The starting design was a 63-residue minibinder with three helices, modelled against a DUF6883 domain-containing protein from Thioalkalivibrio sp. Its first helix lay against the target's strands, while the second and third reached from those strands to a target helix and the loop leading into it.

Target sequence: MKGMKLEALHVEDAKVRDYLLSSSHPVGRFKARFFRSLGFTEENWPELKTSLLCLGRDGMVTGPLPSDHGSKYLVSDSLTGPNGRSATVLTVWIVLEHSKTARLVTAMPGDRT

Starting binder sequence: NEEEEEAARRFFSRRFYRYLLRLLPMLERELKRRKDGESRREVREEIALVRAIIRLIRRFRAQ

Here is the predicted structure of the unmutated complex.
């Protein structure tokens, strides 16, 4: 039974299109191959956004980790991509001071195997 | 509570820990390669995040 849940979640379109699925982003490119291996593409990017929102809603929350402007939370769960493959994904969310909204910072493989 | 802490320990598998240890030097090399300030800032923020997660995992496993 998961104890803590994030109440309000926000994923920026640019975080998905221009970071997580980008082959050229200085940080995101290390993650893009992983998400493409699950069938996510620049064409179907809204499916990744929806999947990350569901994961943040339903996954196992760990945290907070302190941050300069709020608290970061780690949320992990299984994610099934458009090609039917599944993998564990770790997402990182930030809740800024004086806000209830958790905004996606990044996502990465949570358990390589 | 202890059950939630134990589940968090399982979430941070040894394979995930090894992945983070391999990722860190890749990010450090990317930081050296990038010249523009915005890219360098983004890489430094990811490095700081990865290090924070590694420290968290080490604390869980030390207990």
């Amino acid at each position: 039974m998961k104890g803590m849940k994030l109440e309000a979640l926000h994923v920026e379109d640019a975080k998905v299109r221009d970071y997580l699925l980008s082959s050229s982003h200085p940080v995101g490119r290390f993650k893009a191959r992983f998400f493409r291996s699950l069938g996510f593409t620049e064409e179907n990017w809204p499916e990744l956004k929806t999947s990350l929102l569901c994961l943040g809603r339903d996954g196992m929350v760990t945290g907070p980790l302190p941050s300069d402007h709020g608290s970061k939370y780690l949320v992990s769960d299984s994610l099934t991509g458009p090609n039917g493959r599944s993998a564990t994904v770790l997402t990182v969310w930030i809740v800024l001071e004086h806000s209830k909204t958790a905004r996606l910072v990044t996502a990465m493989p949570g358990d390589r195997t | 509570n202890e059950e939630e802490e134990e589940a968090a320990r399982r979430f941070f598998s040894r394979r995930f820990y090894r992945y983070l240890l391999r990722l860190l030097p890749m990010l450090e090399r990317e930081l050296k390669r990038r010249k523009d300030g915005e890219s360098r800032r983004e890489v430094r923020e990811e490095i700081a995040l990865v290090r924070a997660i590694i420290r968290l995992i080490r604390r869980f496993r030390a207990q």

The interface was largely hydrophobic. Binder Phe11, Phe12, Phe16, Leu49 and Ile53 covered the strands around target Leu74, Leu90 and Val92, and binder Met26, Leu27 and Val43 met target Phe30 and Val27 on the helix. Beside them, binder Glu30 and Glu46 formed salt bridges with target Arg29 and Lys31, respectively.

Each step below was made on the best design so far, called the reference, and compared with it. All structures and outcomes were computed predictions of the interface, and none was measured.

The first step was Ser13Thr, in the loop after the binder's first helix, where serine only grazed target Asp111. The substitution probably left the binder holding the target more tightly, and it entered the reference. Threonine rested against Asp111 and hydrogen-bonded to it, while binder Phe16 picked up target Met108. The added methyl group may have helped hold the hydroxyl facing the carboxylate.

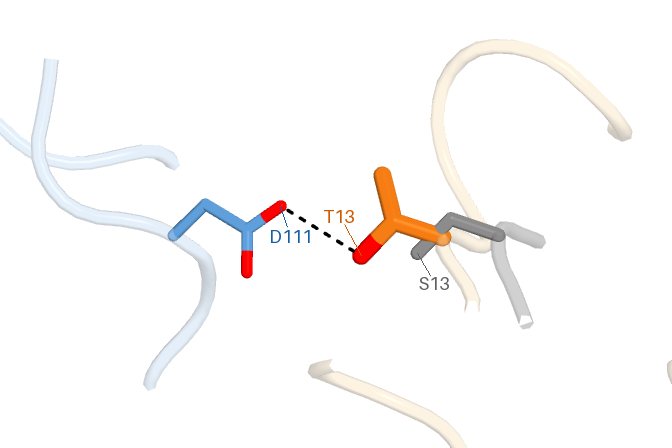
Ser13Thr beside target Asp111, with the old side chain in gray, the new one in orange and the target's residues in blue. Throughout, dashed lines are the polar contacts of just the one model drawn; the description keeps to bonds found in a majority of the models.

Glu46Trp replaced the third-helix glutamate that lay against target Val27 and paired with target Lys31. When it was applied, binding was predicted to weaken sharply, and the reference stood. The binder could not be placed reliably, so there were no new contacts to read. Plausibly the indole was too bulky for this site, besides giving up the salt bridge.

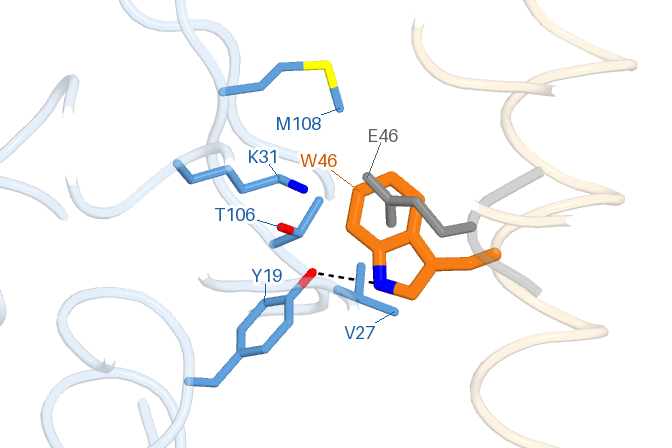
Glu46Trp with target Tyr19, Val27, Lys31, Thr106 and Met108.

One helical turn away, Val43Ile enlarged a binder residue that touched target Val27. After this substitution, predicted affinity was about level with the reference, and valine stayed. Isoleucine reached target Pro26 as well as Val27, which suggested room for an extra carbon but little reward for it.

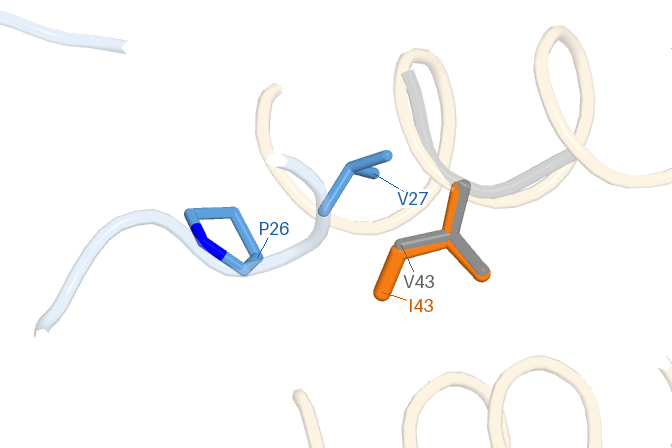
Val43Ile next to target Pro26 and Val27.

In the second helix, Leu20Phe changed a side chain that had only marginal contact with target Met108. Carrying it, the binder formed a weaker modelled interaction than the reference, and leucine was retained. The ring settled against target Leu90 and Met108, and binder Phe16 gained target Gly110. However, binder Phe16 and Leu49 both lost Met108, and binder Thr13 lost its hydrogen bond. The larger residue seemed to make its contacts at its neighbours' expense.

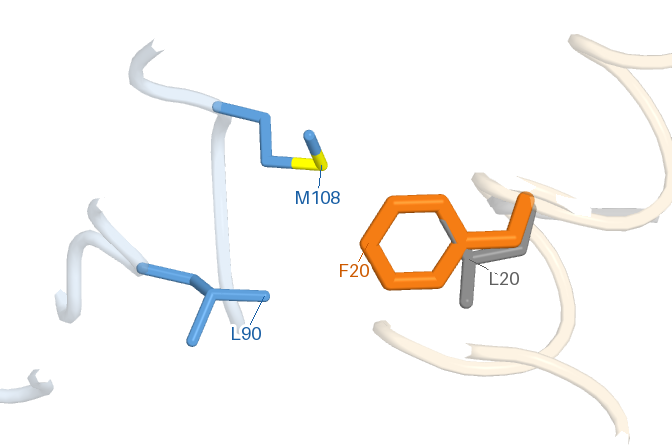
Leu20Phe with target Leu90 and Met108.

The next step combined Phe11Arg, Tyr19Gly and Glu46Asn. Binder Phe11 had rested on target Ser76, binder Tyr19 on target Pro109, and binder Glu46 on target Val27 and Lys31. Together the substitutions probably left the binder far less tightly bound, and all were discarded. No dependable arrangement of the complex emerged. Removing aromatic packing and a salt bridge while putting glycine within a helix could have hurt in several ways, and no single cause could be separated.

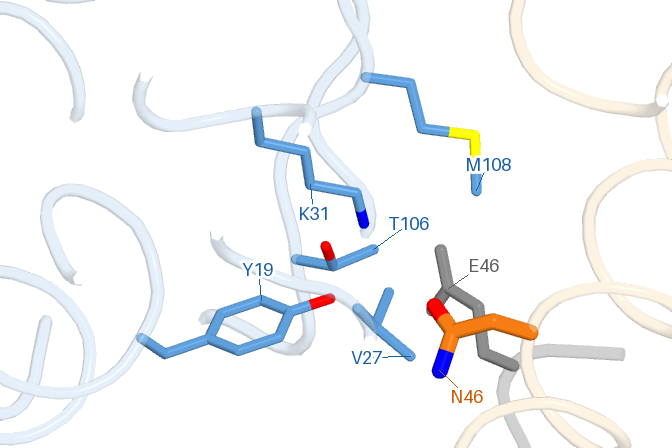
Glu46Asn among target Tyr19, Val27, Lys31, Thr106 and Met108.

Phe11Ile and Glu46His then changed the same phenylalanine on target Ser76 and the same glutamate beside target Val27 and Lys31. With both applied, binding was expected to strengthen, and the pair was carried forward. Isoleucine kept Ser76 and added target Met60, Val61 and Thr62. Histidine sat against target Val27, Lys31 and Thr106, with a hydrogen bond to the lysine in place of the salt bridge.

Elsewhere, binder Glu3, Arg10 and Tyr19 gained target Lys2, Met60 and Met108, respectively, while binder Leu49 and Ile53 left Met108 and binder Thr13 lost its hydrogen bond. A closer fit at either substituted site could have explained the gain, since neither change was tried alone.

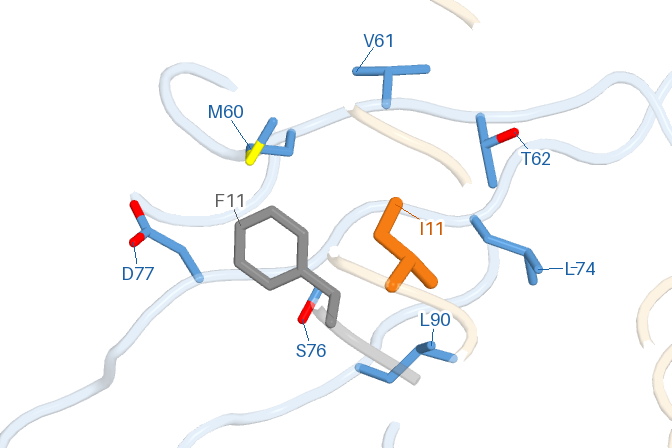
Phe11Ile with target Met60, Val61, Thr62, Leu74, Ser76, Asp77 and Leu90.

Glu42His altered a third-helix residue that hydrogen-bonded to target His25. Afterwards the binder showed roughly the same computed affinity as the reference, which kept its glutamate. The new histidine leaned on His25 without the hydrogen bond, apparently trading one interaction for another of similar worth.

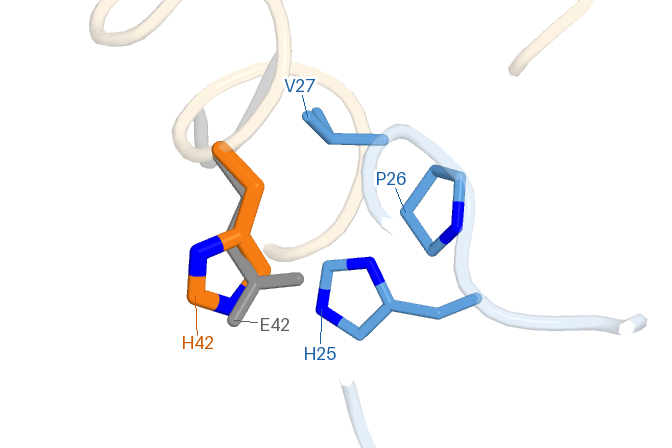
Glu42His near target His25, Pro26 and Val27.

At the start of the second helix, Arg15Gly removed a side chain that lay against target Asp111. With glycine there, the binder formed a stronger predicted interaction and became the reference. Its backbone now hydrogen-bonded to Asp111. Glycine may have let the main chain approach more closely, and shedding a positive charge near target Arg112 may also have helped.

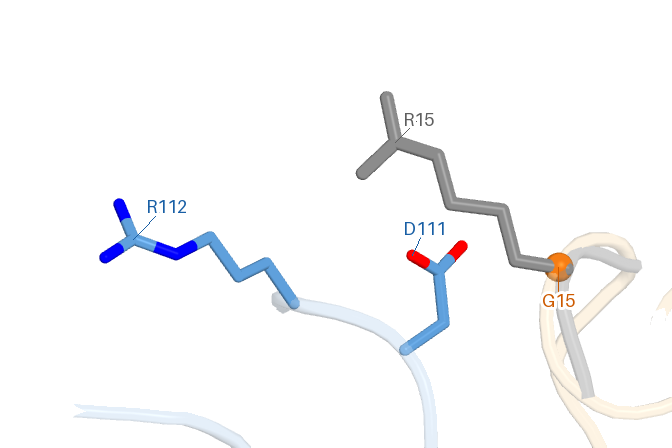
Arg15Gly beside target Asp111 and Arg112.

Tyr19Trp enlarged the binder ring that covered target Met108 and Pro109. This probably loosened binding, and it was not adopted. Tryptophan kept both partners and reached target Lys31, and binder Phe16 gained Pro109. Meanwhile, binder Ile11 exchanged target Met60, Val61 and Thr62 for Thr88 and Leu90, suggesting that the bigger ring had shifted the first helix across the strands.

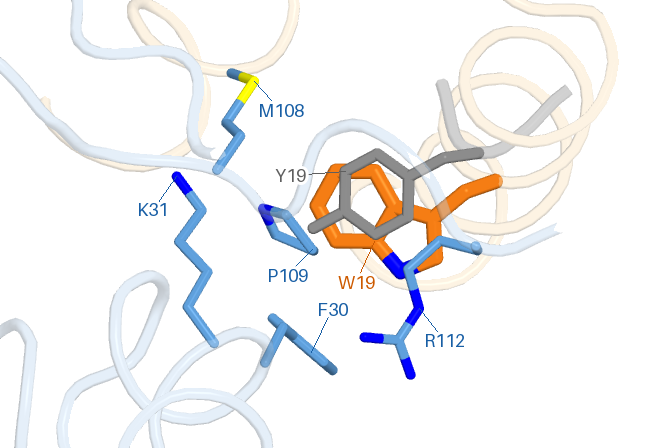
Binder Tyr19Trp with target Phe30, Lys31, Met108, Pro109 and Arg112.

In the first helix, Ala7Leu lengthened a small side chain touching target Met60. When it was introduced, the hold on the target was predicted to weaken, so the reference was unchanged. Leucine still met Met60, and binder Thr13 regained its hydrogen bond, but binder Ile11 lost target Val61. Leucine may have been too long for the helix to sit snugly.

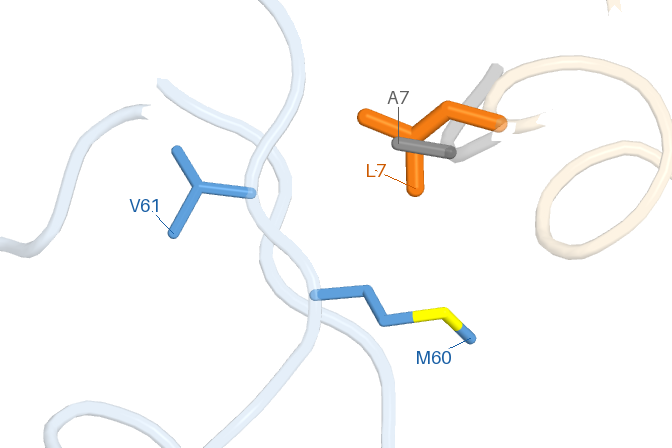
Ala7Leu next to target Met60 and Val61.

Val43Phe put an aromatic ring where the binder's valine by now touched both target Pro26 and Val27. After the change, the binder showed a large loss of predicted affinity, and valine again stayed. The ring had the same partners, but binder Glu30 lost Pro26, binder Ile11 lost target Val61, and binder Arg34 lost a hydrogen bond to the backbone of target Ser24. A site that tolerated isoleucine may have been wedged open by phenylalanine.

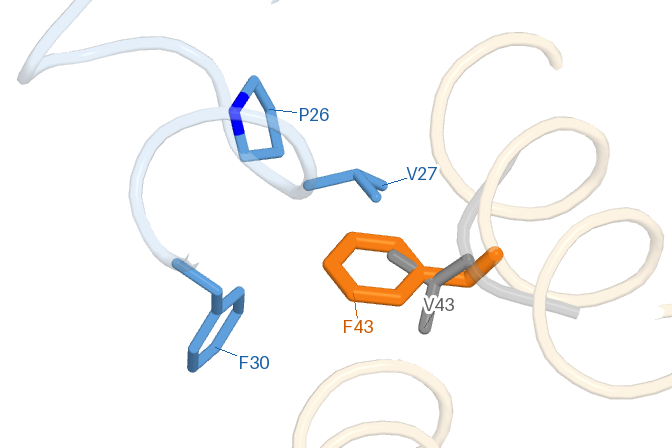
Val43Phe with target Pro26, Val27 and Phe30.

Ala7Val returned to the binder alanine on target Met60. Carrying valine, the binder made a stronger modelled interaction than the reference, and the substitution was kept. Met60 remained its partner, while binder Thr13 recovered its hydrogen bond to target Asp111 and binder Phe16 gained target Gly110. Leucine had restored that bond too, so the likelier explanation was that compact valine filled a shallow space without overfilling it.

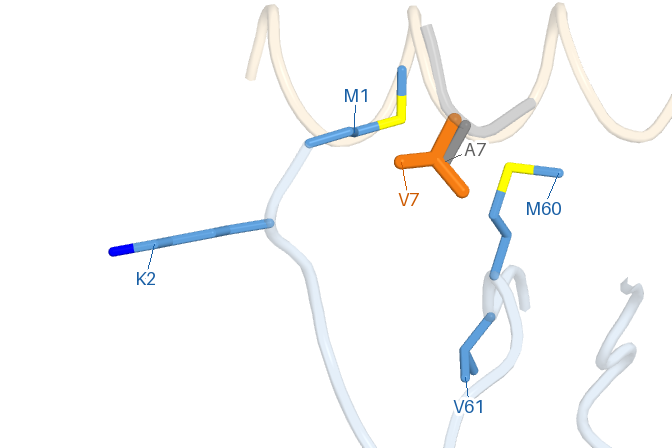
Ala7Val among target Met1, Lys2, Met60 and Val61.

Glu30Ala and Ile53Leu came together. Binder Glu30 had bridged to target Arg29 and touched target Pro26 and Phe30, while binder Ile53 sat on target Leu74. The pair probably left binding much weaker and was dropped. The modelled complex was too uncertain for its contacts to be described. Losing the acid could have left Arg29 facing binder Arg33 and Arg34 with less compensating charge, although the altered shape at position 53 could also have contributed.

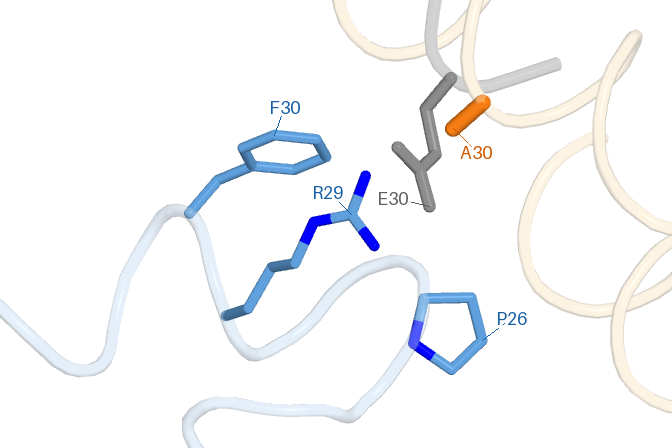
Glu30Ala with target Pro26, Arg29 and Phe30.

Near the binder's N-terminus, Glu3Val replaced a residue in contact with target Lys2. With this applied, binding was expected to remain much as it was, and glutamate was retained. Valine touched target Met1 instead, an exchange between chain ends that seemed to matter little.

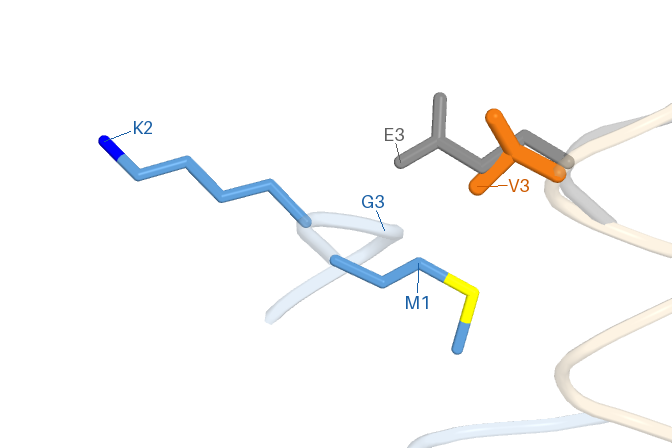
Glu3Val near target Met1, Lys2 and Gly3.

Ala8Arg placed a long, charged side chain where the first helix just brushed target Thr62. After it, computed affinity approximately matched that of the reference, which stayed in place. Arginine made no more of Thr62 than alanine had, perhaps because it extended into solvent. Binder Glu3 lost target Lys2 at no evident cost.

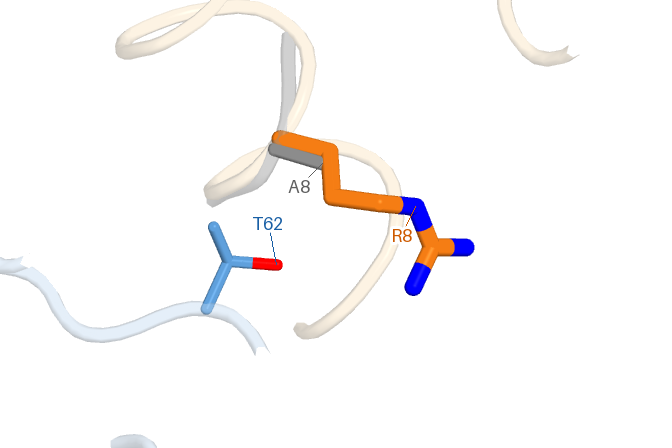
Ala8Arg beside target Thr62.

Pro25Gly, Leu56Met and Arg59Glu were made in one step. Binder Leu56 had touched target Leu65, whereas binder Pro25 in the second helix and Arg59 in the third had no lasting contact with the target. Carrying all three, the binder formed a stronger predicted interaction and became the reference. Methionine lay along target Gly63 as well as Leu65, and binder Leu27 gained target Val27. Binder Leu23 lost target Phe30, and binder Arg34 lost its bond to target Ser24. Flexible methionine may have followed the target loop better, but removing a helical proline or reducing the binder's positive charge could equally have mattered.

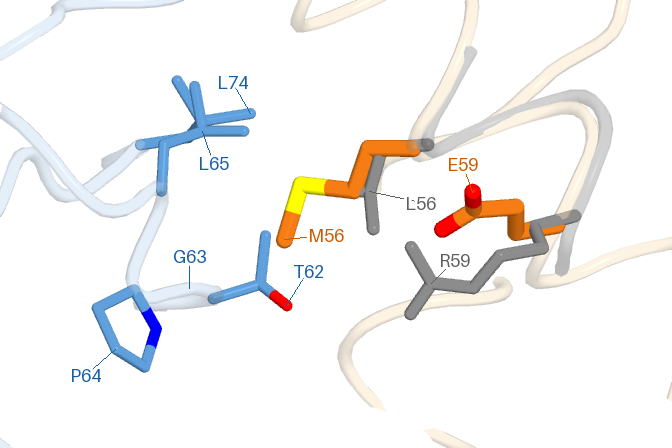
Leu56Met and Arg59Glu with target Thr62, Gly63, Pro64, Leu65 and Leu74.

His46Phe replaced the binder histidine that touched target Val27, Lys31 and Thr106 and hydrogen-bonded to the lysine. It probably left the binder less tightly bound, and histidine was kept. Phenylalanine preserved the packing and added target Met108, but made no hydrogen bond. Binder Arg34 regained its bond to target Ser24, while binder Leu27 lost Val27. As with tryptophan earlier, extra hydrophobic surface seemed a poor trade for a polar partner to Lys31.

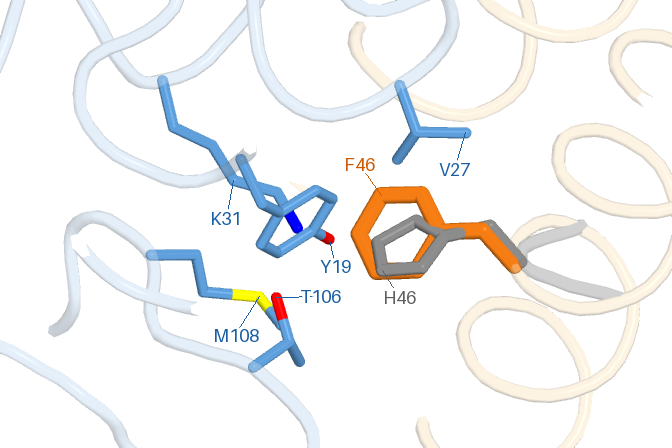
His46Phe among target Tyr19, Val27, Lys31, Thr106 and Met108.

The best design overall carried Ala7Val, Phe11Ile, Ser13Thr, Arg15Gly, Pro25Gly, Glu46His, Leu56Met and Arg59Glu. It was predicted to bind far better than the starting design, and its interface was modelled with confidence.

Final binder sequence: NEEEEEVARRIFTRGFYRYLLRLLGMLERELKRRKDGESRREVREHIALVRAIIRMIREFRAQ

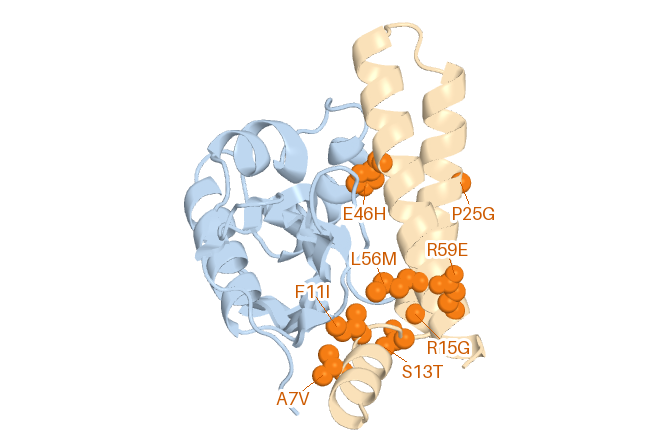
The whole final complex, with the target in pale blue, the binder in pale orange and the side chains that differ from the start as orange spheres.

Along the target's strands, the predictions favored hydrophobic side chains of well-matched size. Valine at binder position 7 suited target Met60 better than alanine or leucine, while binder Phe12, Phe16, Leu49 and Ile53 covered target Leu74, Leu90 and Val92. Binder Ile11 and Met56 extended this surface, though each was favored only alongside other substitutions. At the target's C-terminal loop, the preferred binder residues were Thr13 and Gly15 near target Asp111, and Tyr19 over target Met108 and Pro109.

At the target helix, the predictions favored valine or isoleucine at binder position 43 and a moderately sized polar partner for target Lys31 at position 46, histidine in the best design. Binder Met26 and Leu27 covered target Phe30, and binder Glu30 looked worth keeping opposite target Arg29, although it was never changed alone. The main thing to avoid was excess bulk: phenylalanine at binder position 20, 43 or 46 and tryptophan at 19 or 46 all lowered predicted affinity, even where the new ring touched more of the target.